# Side-chain replacements in a nanobody against a bacterial nucleotidyltransferase domain

The target was a bacterial protein containing a nucleotidyltransferase domain.

Target sequence: MLTDDMKEELVGRIKSAERIDKIFLFGSEAAGTAGPGSDIDLLVVLDKMTMPSSFQERSANYLLISRAIRDIEKKHPIDLLVYTRPEFEKIKASGSLFVQRVLREGIELS

Starting nanobody: QVQLVETGGGLVQPGGSLRLSCTASGFRSFFFMMTWYRQAPGKQRELVAVIDILLDSINYTDSVRGRFTISRDNTKNMVYLQMNSLKPEDTAVYYCNVFFSTSWGQGTQVTVSS

Computed backbone of the complex, before any changes:
């Protein structure tokens, strides 16, 4: 189970790395069904208005956040998704069941 | 831990084709972003292709664009790489992964030579 202290540390590190729109905790930790060895599932929306035009640009966004939380990741497996605001809007517009569950059942940490 | 199994490599002549397959398994039953990398002897591992089903997006490194096609079985954690018009510079061990995972499979060797 992810503690309040660990949630605060994750948020602090992520916000120190870049301007952030939203941070969602999802998956088993958000649902309260986490067991031993469960991954921490995070979706980070950067406060950026760009739609990345290349893999390099997408990779840079991901690496920026991943590096900020690397020491925690070494101890607690983290499944990280990083999107800009327009990317997140595109994902929301898709109507996928996954996105609906994140918005309904996920916990906003920021 | 994620387990990754790559298959489909082999020896082909320039201009030939191969189709690589990858199965990802592990702690979670579904992965939203899957990738192909390659590593030629004496070089660093480089990204080749990525598929992101949340964004409905596919990206390729410039050297393979138009020749390689990444695809995915949406009902399984399987990803494929169709490689056409193969060149000697495509010779490498090919690895699949689930975007920036630190776990790697054994890879599958692709050799393009006359």
């Amino acid at each position: 189970m992810l503690t309040d202290d660990m949630k605060e540390e994750l948020v602090g590190r992520i916000k120190s790395a870049e301007r952030i729109d939203k941070i969602f905790l999802f998956g088993s930790e958000a649902a309260g069904t986490a067991g031993p060895g469960s991954d921490i599932d995070l979706l980070v929306v950067l406060d950026k208005m760009t739609m990345p035009s290349s893999f390099q640009e997408r990779s840079a966004n991901y690496l920026l956040i991943s590096r900020a939380i690397r020491d925690i990741e070494k101890k607690h497996p983290i499944d990280l998704l990083v999107y800009t605001r327009p990317e997140f809007e595109k994902i929301k517009a898709s109507g996928s069941l996954f996105v609906q569950r994140v918005l309904r059942e996920g916990i906003e940490l920021s | 831990q994620v387990q990754l199994v790559e298959t489909g490599g082999g020896l082909v002549q320039p201009g030939g084709s191969l189709r690589l397959s990858c199965t990802a398994s592990g702690f979670r039953s579904f992965f939203f972003m899957m990738t192909w990398y390659r590593q030629a002897p004496g070089k660093q591992r480089e990204l080749v292709a990525v598929i992101d089903i949340l964004l409905d997006s596919i990206n390729y490194t410039d050297s393979v664009r138009g020749r390689f096609t990444i695809s995915r079985d949406n009902t399984k954690n399987m990803v494929y790489l169709q490689m056409n018009s193969l060149k000697p510079e495509d010779t490498a061990v090919y690895y699949c992964n689930v975007f920036f995972s630190t776990s790697w499979g054994q890879g599958t060797q692709v050799t393009v030579s006359s």

The starting site comprised target helix residues F55, R58, S59, Y62, E87, K90, I91 and F98, plus strand residue Y83, mixing hydrophobic and charged groups. Numbering runs sequentially along each chain, and residues belong to the nanobody unless labelled as target. Nothing was assayed; all structures and binding effects were model predictions. Each mutant was built on and compared with the current lead, initially the starting nanobody.

## F27Y, F32I and L54V

This mutant's predicted binding was judged worse. It could not be placed reliably on the target. F27 (CDR1) had made no stable contact, but F32 (CDR1) and L54 (CDR2) had both rested on target F98, which smaller side chains may have struggled to reach.

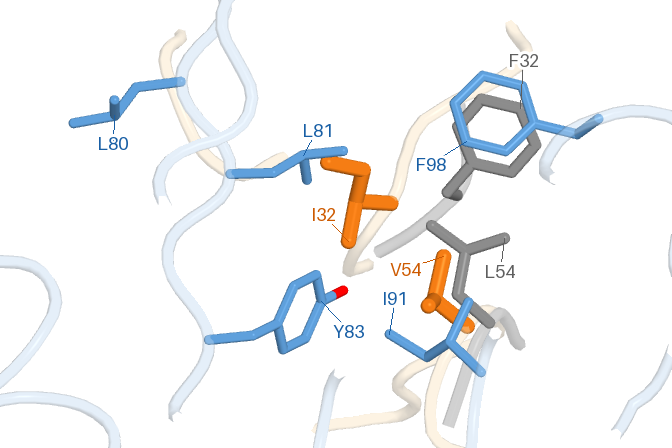
L54V and F32I overlaid on the earlier pose near target I91 and F98, with old side chains gray, new ones orange and target residues blue. Throughout, dashed lines are the polar contacts of just the one model drawn; only those that persist from model to model count as bonds in the text.

## F27I, L55Y and F100L

These replacements left the modelled hold far looser. No dependable pose emerged. L55 (CDR2) had nestled against target Y83, E87 and I91, and F100 (CDR3) against target S59 and Y62, so separate patches were perturbed at once.

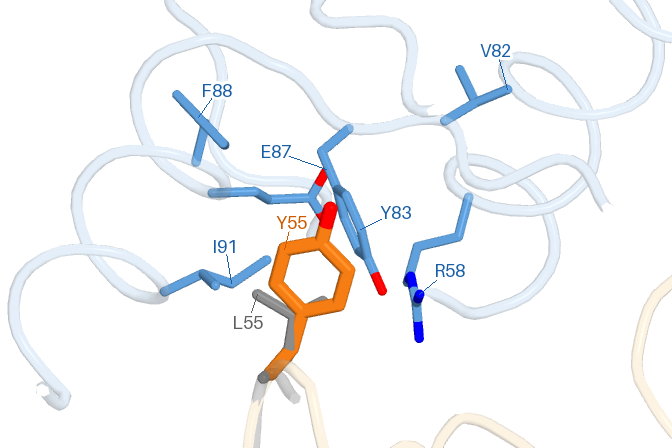
L55Y overlaid on the earlier pose near target Y83, E87 and I91.

## R28T, D52Q and F99W

Swapping these in gave a much weaker predicted binder. Its placement was uncertain. R28 (CDR1) and F99 (CDR3) had only grazed the target, whereas D52 (CDR2) had formed a salt bridge with target R58, which neutral glutamine cannot do.

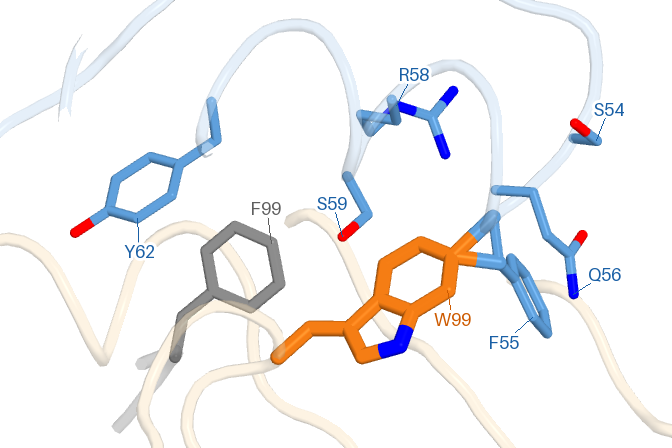
F99W near target F55, S59 and Y62.

## F27Q and L55Q

Computed binding was judged far worse. The pose was again unresolved. Polar glutamine plausibly suited the hydrophobic surface of target Y83 and I91 less well than leucine, although F27Q may have contributed.

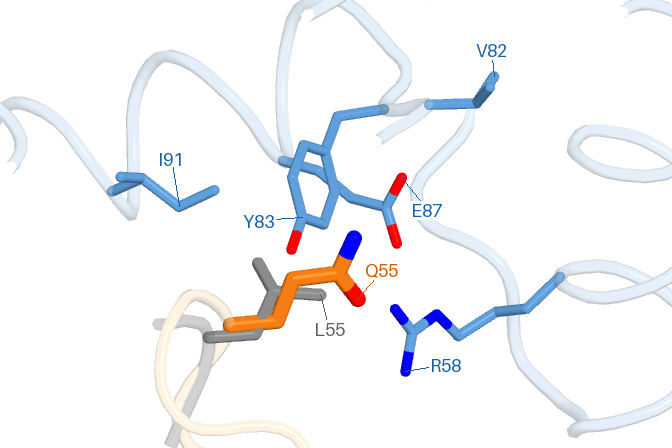
L55Q overlaid on the earlier pose near target Y83, E87 and I91.

## F27Y and L55G

This pair left the predicted grip much looser. No trustworthy complex was obtained. Glycine removed the side chain that had lain against target Y83, E87 and I91, and probably made CDR2 more flexible.

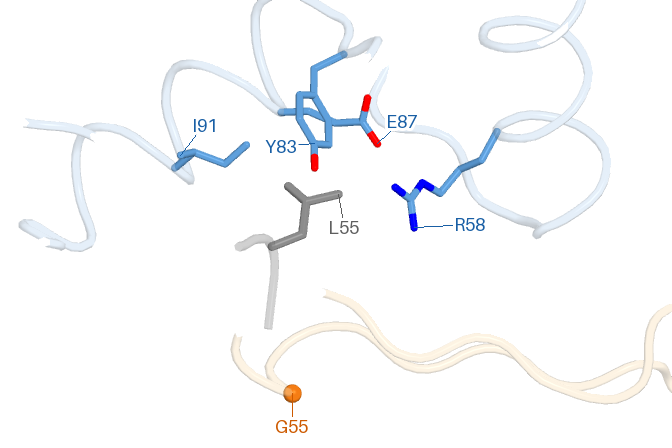
L55G overlaid on the earlier pose near target Y83, E87 and I91.

## F32H and F99N

Introducing these produced a far stronger predicted binder, which became the current lead. H32 lay against target strand residue L81, whereas F32 had met target F98. N99, like F99, only brushed target Y62. Both positions became smaller and more polar, but the contacts did not explain so large a gain.

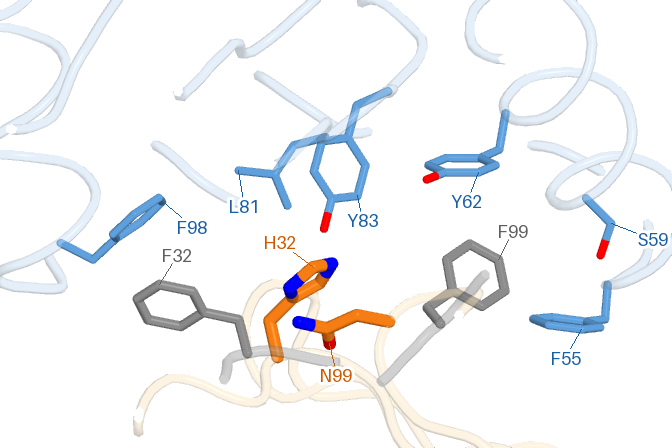
F32H and F99N near target Y62, L81 and F98.

## D52Y and L54Y

Predicted binding was judged better, and both replacements were kept. Y52 traded the salt bridge for packing against target R58; aromatic rings often pair well with arginine. Y54 retained target F98 but gave up leucine's contacts with target Y83 and I91. The interface also widened: S29 hydrogen-bonded to target D79, F30 met target F26, and framework Y37 reached target F55.

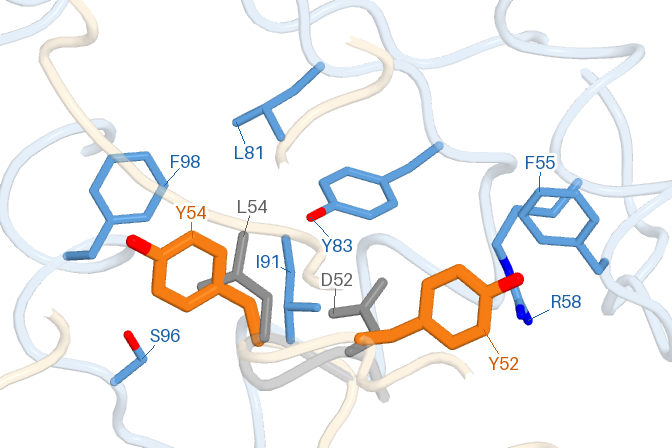
L54Y and D52Y near target R58, I91 and F98.

## Y52H, L55I and F100L

This mutant left the computed hold far looser. H52 still touched target R58, but I55 lacked leucine's contact with target E87 and its backbone hydrogen bond to target K90. L100 exchanged target F55 for target L63. T35 gained target F55 while Y37 lost it. Side-chain shape, beyond hydrophobicity alone, appeared to matter.

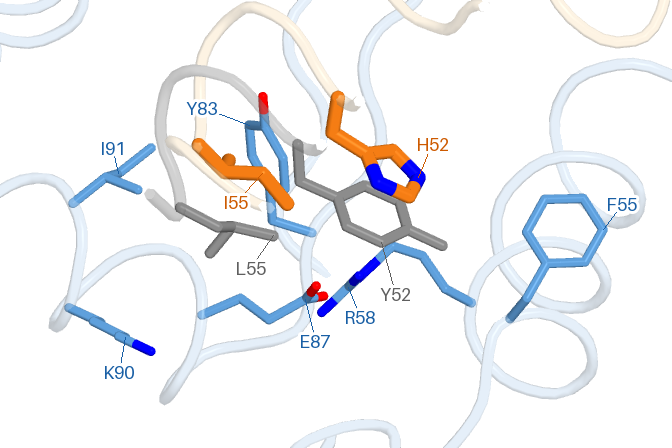
L55I and Y52H near target R58, E87 and K90.

## F27I and Y52K

Swapping in this pair made a much weaker predicted binder. It had no reliable pose. Lysine put a positive charge where tyrosine had met target R58, making repulsion plausible, though F27I was not tested separately.

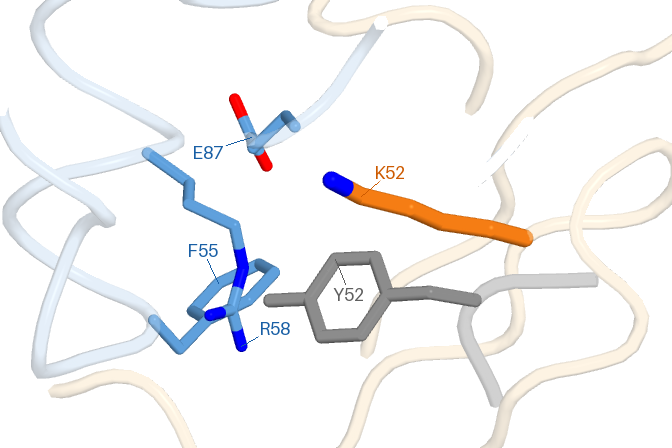
Y52K near target F55, R58 and E87.

## S57E and F100Y

Modelled binding was judged better, and this mutant became the current lead. S57 (CDR2) had lacked a stable partner, whereas E57 formed salt bridges with target R58 and K90. Y100 preserved the ring's contacts with target F55, S59 and Y62 and added a hydrogen bond to target S59. Both replacements thus added polar interactions without sacrificing packing.

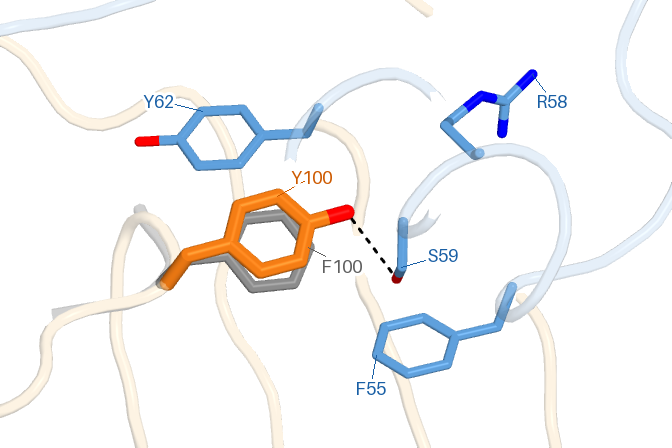
F100Y near target F55, S59 and Y62.

## F30M, Y52D and Y54L

These changes left the predicted hold far looser. F30 (CDR1) had spanned target F26, D41, D79, L81 and F98; M30 kept only the last. D52 restored the salt bridge to target R58, and L54 regained target Y83 and I91. Those recoveries and new contacts elsewhere did not compensate, suggesting that the F30 ring, the Y52 ring or both were important.

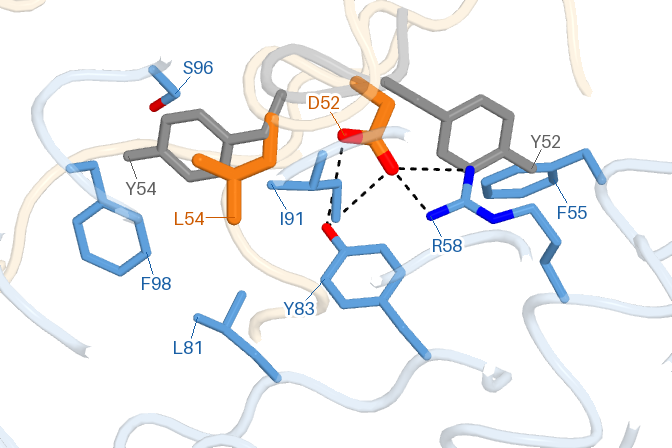
Y54L and Y52D near target R58, Y83 and F98.

## S29G and Y54L

Making these replacements gave an about equally good predicted binder, and the current lead was retained. Position 29 (CDR1) only skimmed the target's acidic residues before and after. L54 added target Y83 and I91 to its contact with target F98, while F30 lost target D79. Leucine therefore seemed tolerable at 54.

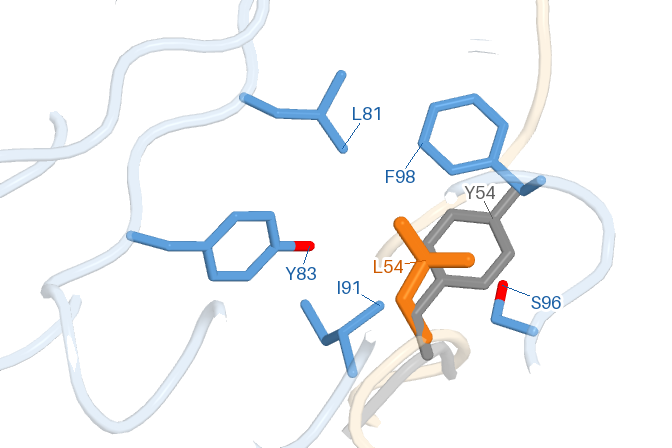
Y54L near target Y83, I91 and F98.

## Y54R and Y100F

Computed binding was judged far worse. The nanobody shifted on the target. R54 brought a charge against hydrophobic target L81 and F98. F100 lost the hydrogen bond and the contacts with target F55 and S59, touching target Y62 and L63 instead. F30 also left target F26, D79 and L81, so the disruption reached well beyond the replaced residues.

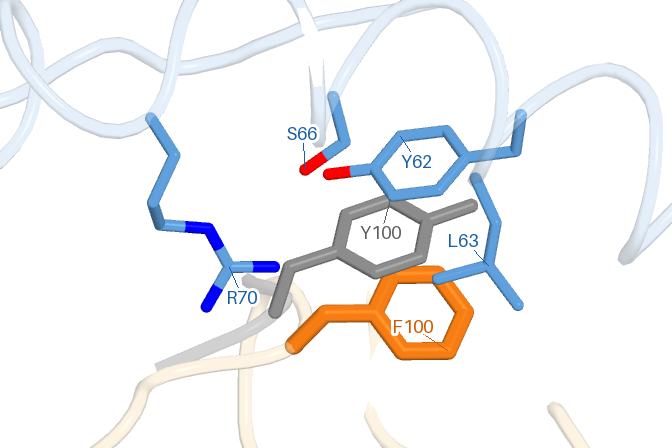
Y100F near target Y62 and L63, with the old binder overlaid on the new pose.

## V50F, L55H and N99F

This combination left the modelled grip much looser. No credible pose was found. Phenylalanine may have been too bulky where V50 (CDR2) met target F55, histidine displaced the well-packed L55, and N99F undid an earlier accepted replacement.

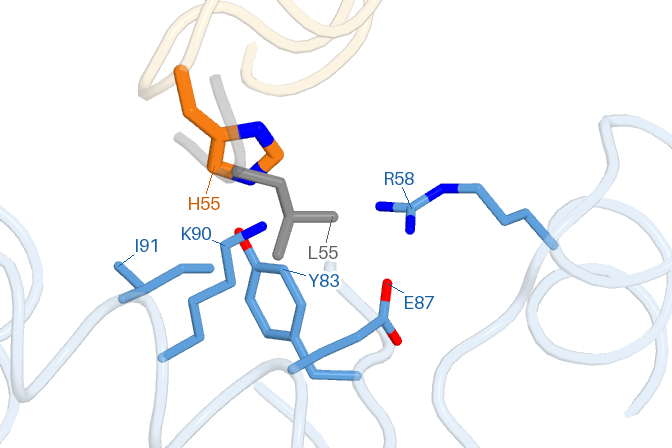
L55H near target Y83, E87 and I91.

## F31I, M33L and Y54F

Swapping these in yielded a stronger predicted binder, and all were carried forward. In CDR1, position 31 remained without a stable contact, and L33 touched target F55 more lightly than methionine had. F54, lacking the hydroxyl, reached target L81 as well as F98, a plausible fit for that nonpolar patch.

S29 gained a hydrogen bond to target D39, H32 reached target Y62, and T35 met target F55. L55 lost target R58, and Y100 lost its earlier hydrogen bond to target S59 but showed one to that residue's backbone.

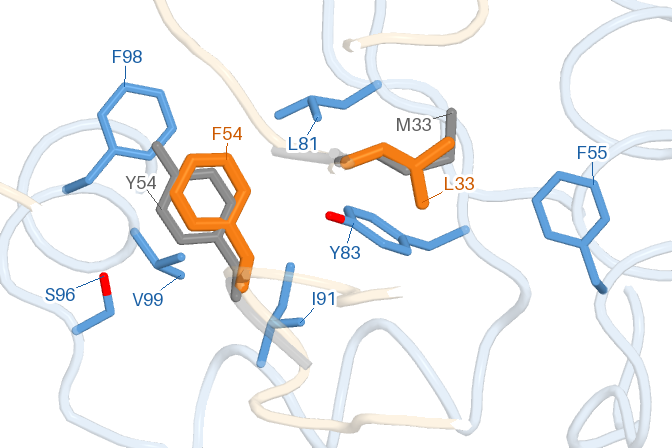
Y54F and M33L near target F55, L81 and F98.

## R28T, Y52E and Y100F

Predicted binding was judged worse. In the current lead, R28 formed salt bridges with target D39, E73 and D79; T28 only touched and hydrogen-bonded to the last. E52 paired with target R58, but E57 lost its own bridge there, perhaps through competition. F100 kept its packing without the backbone hydrogen bond.

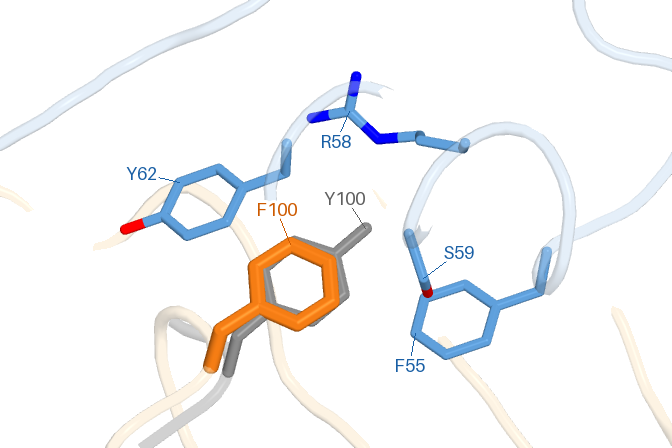
Y100F near target F55, S59 and Y62.

## L55I and Y100S

These replacements left the computed hold far looser. I55 retained target I91 but lost target Y83, E87 and K90, possibly because isoleucine branches closer to the backbone. S100 made no lasting contact, so a hydroxyl without the ring appeared insufficient. S29 also lost hydrogen bonds to target D39 and D79.

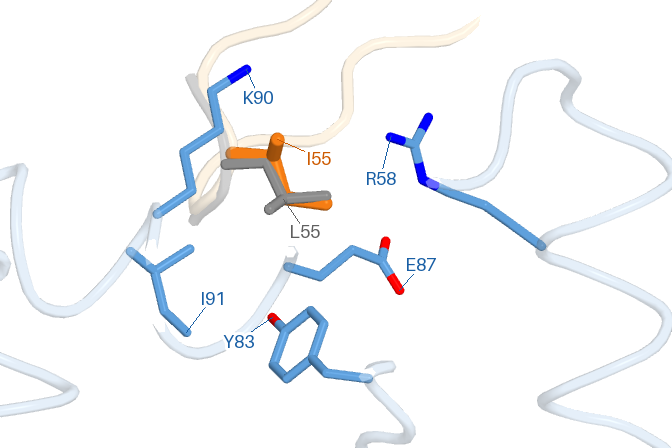
L55I near target Y83, K90 and I91.

## F54L and Y100T

Introducing this pair gave a much weaker predicted binder. L54 kept target F98 and exchanged target L81 for Y83 and I91. T100 reached only target Y62, and R28 lost its salt bridge to target D39. Because leucine had seemed tolerable at 54, losing the Y100 ring was the likelier cause.

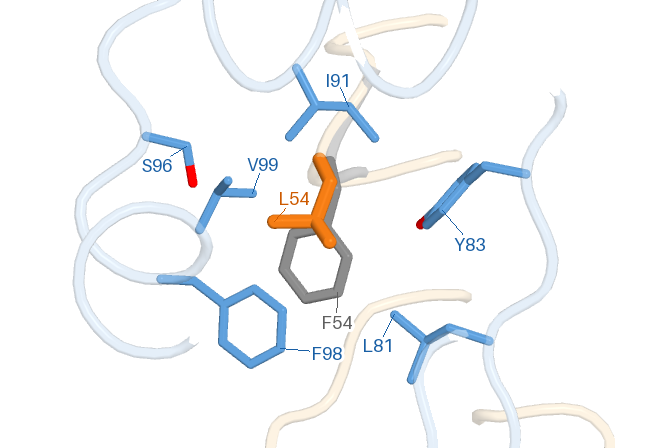
F54L near target L81, I91 and F98.

## Final design

The best design came from the F31I, M33L and Y54F mutant. It differed from the start by F31I, F32H, M33L, D52Y, L54F, S57E, F99N and F100Y. Its predicted binding was far better than the start's, and its interface was modelled with confidence.

Final sequence: QVQLVETGGGLVQPGGSLRLSCTASGFRSFIHLMTWYRQAPGKQRELVAVIYIFLDEINYTDSVRGRFTISRDNTKNMVYLQMNSLKPEDTAVYYCNVNYSTSWGQGTQVTVSS

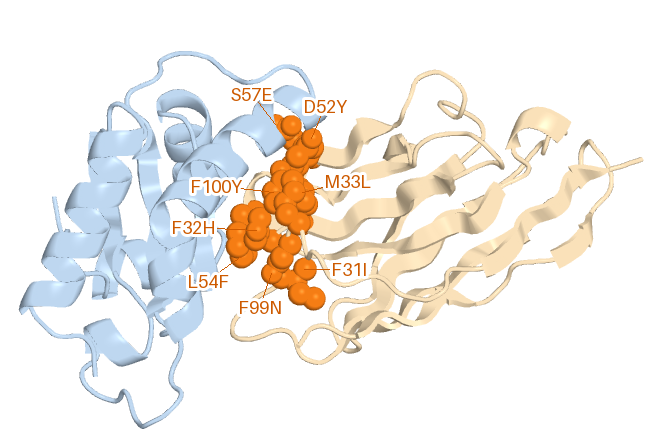
The final complex, with the target pale blue, the binder pale orange and side chains differing from the start as orange spheres.

## What the predictions favored

Replacements always came in groups, so individual preferences remain inferences. The predictions favored aromatic rings at separate anchors: F30 on target F26, D79 and L81, Y52 on target F55 and R58, and Y100 on target F55, S59 and Y62, with its hydroxyl available for hydrogen bonding. Position 54 suited a hydrophobic side chain against target F98, and position 55 suited leucine against target Y83, E87, K90 and I91. T35, Y37, L47 and V50 surrounded target F55, while H32 and N99 together were strongly preferred to phenylalanines.

Complementary charges completed the interface: R28 faced target D39, E73 and D79, supported by hydrogen bonds from S29, and E57 faced target R58 and K90.

The predictions argued against positive charge at 52 or 54, nonaromatic side chains at 30 or 100, and any tested replacement of L55. Every mutant altering F27 also lacked a reliable pose, although that residue made no stable contact and was never changed alone.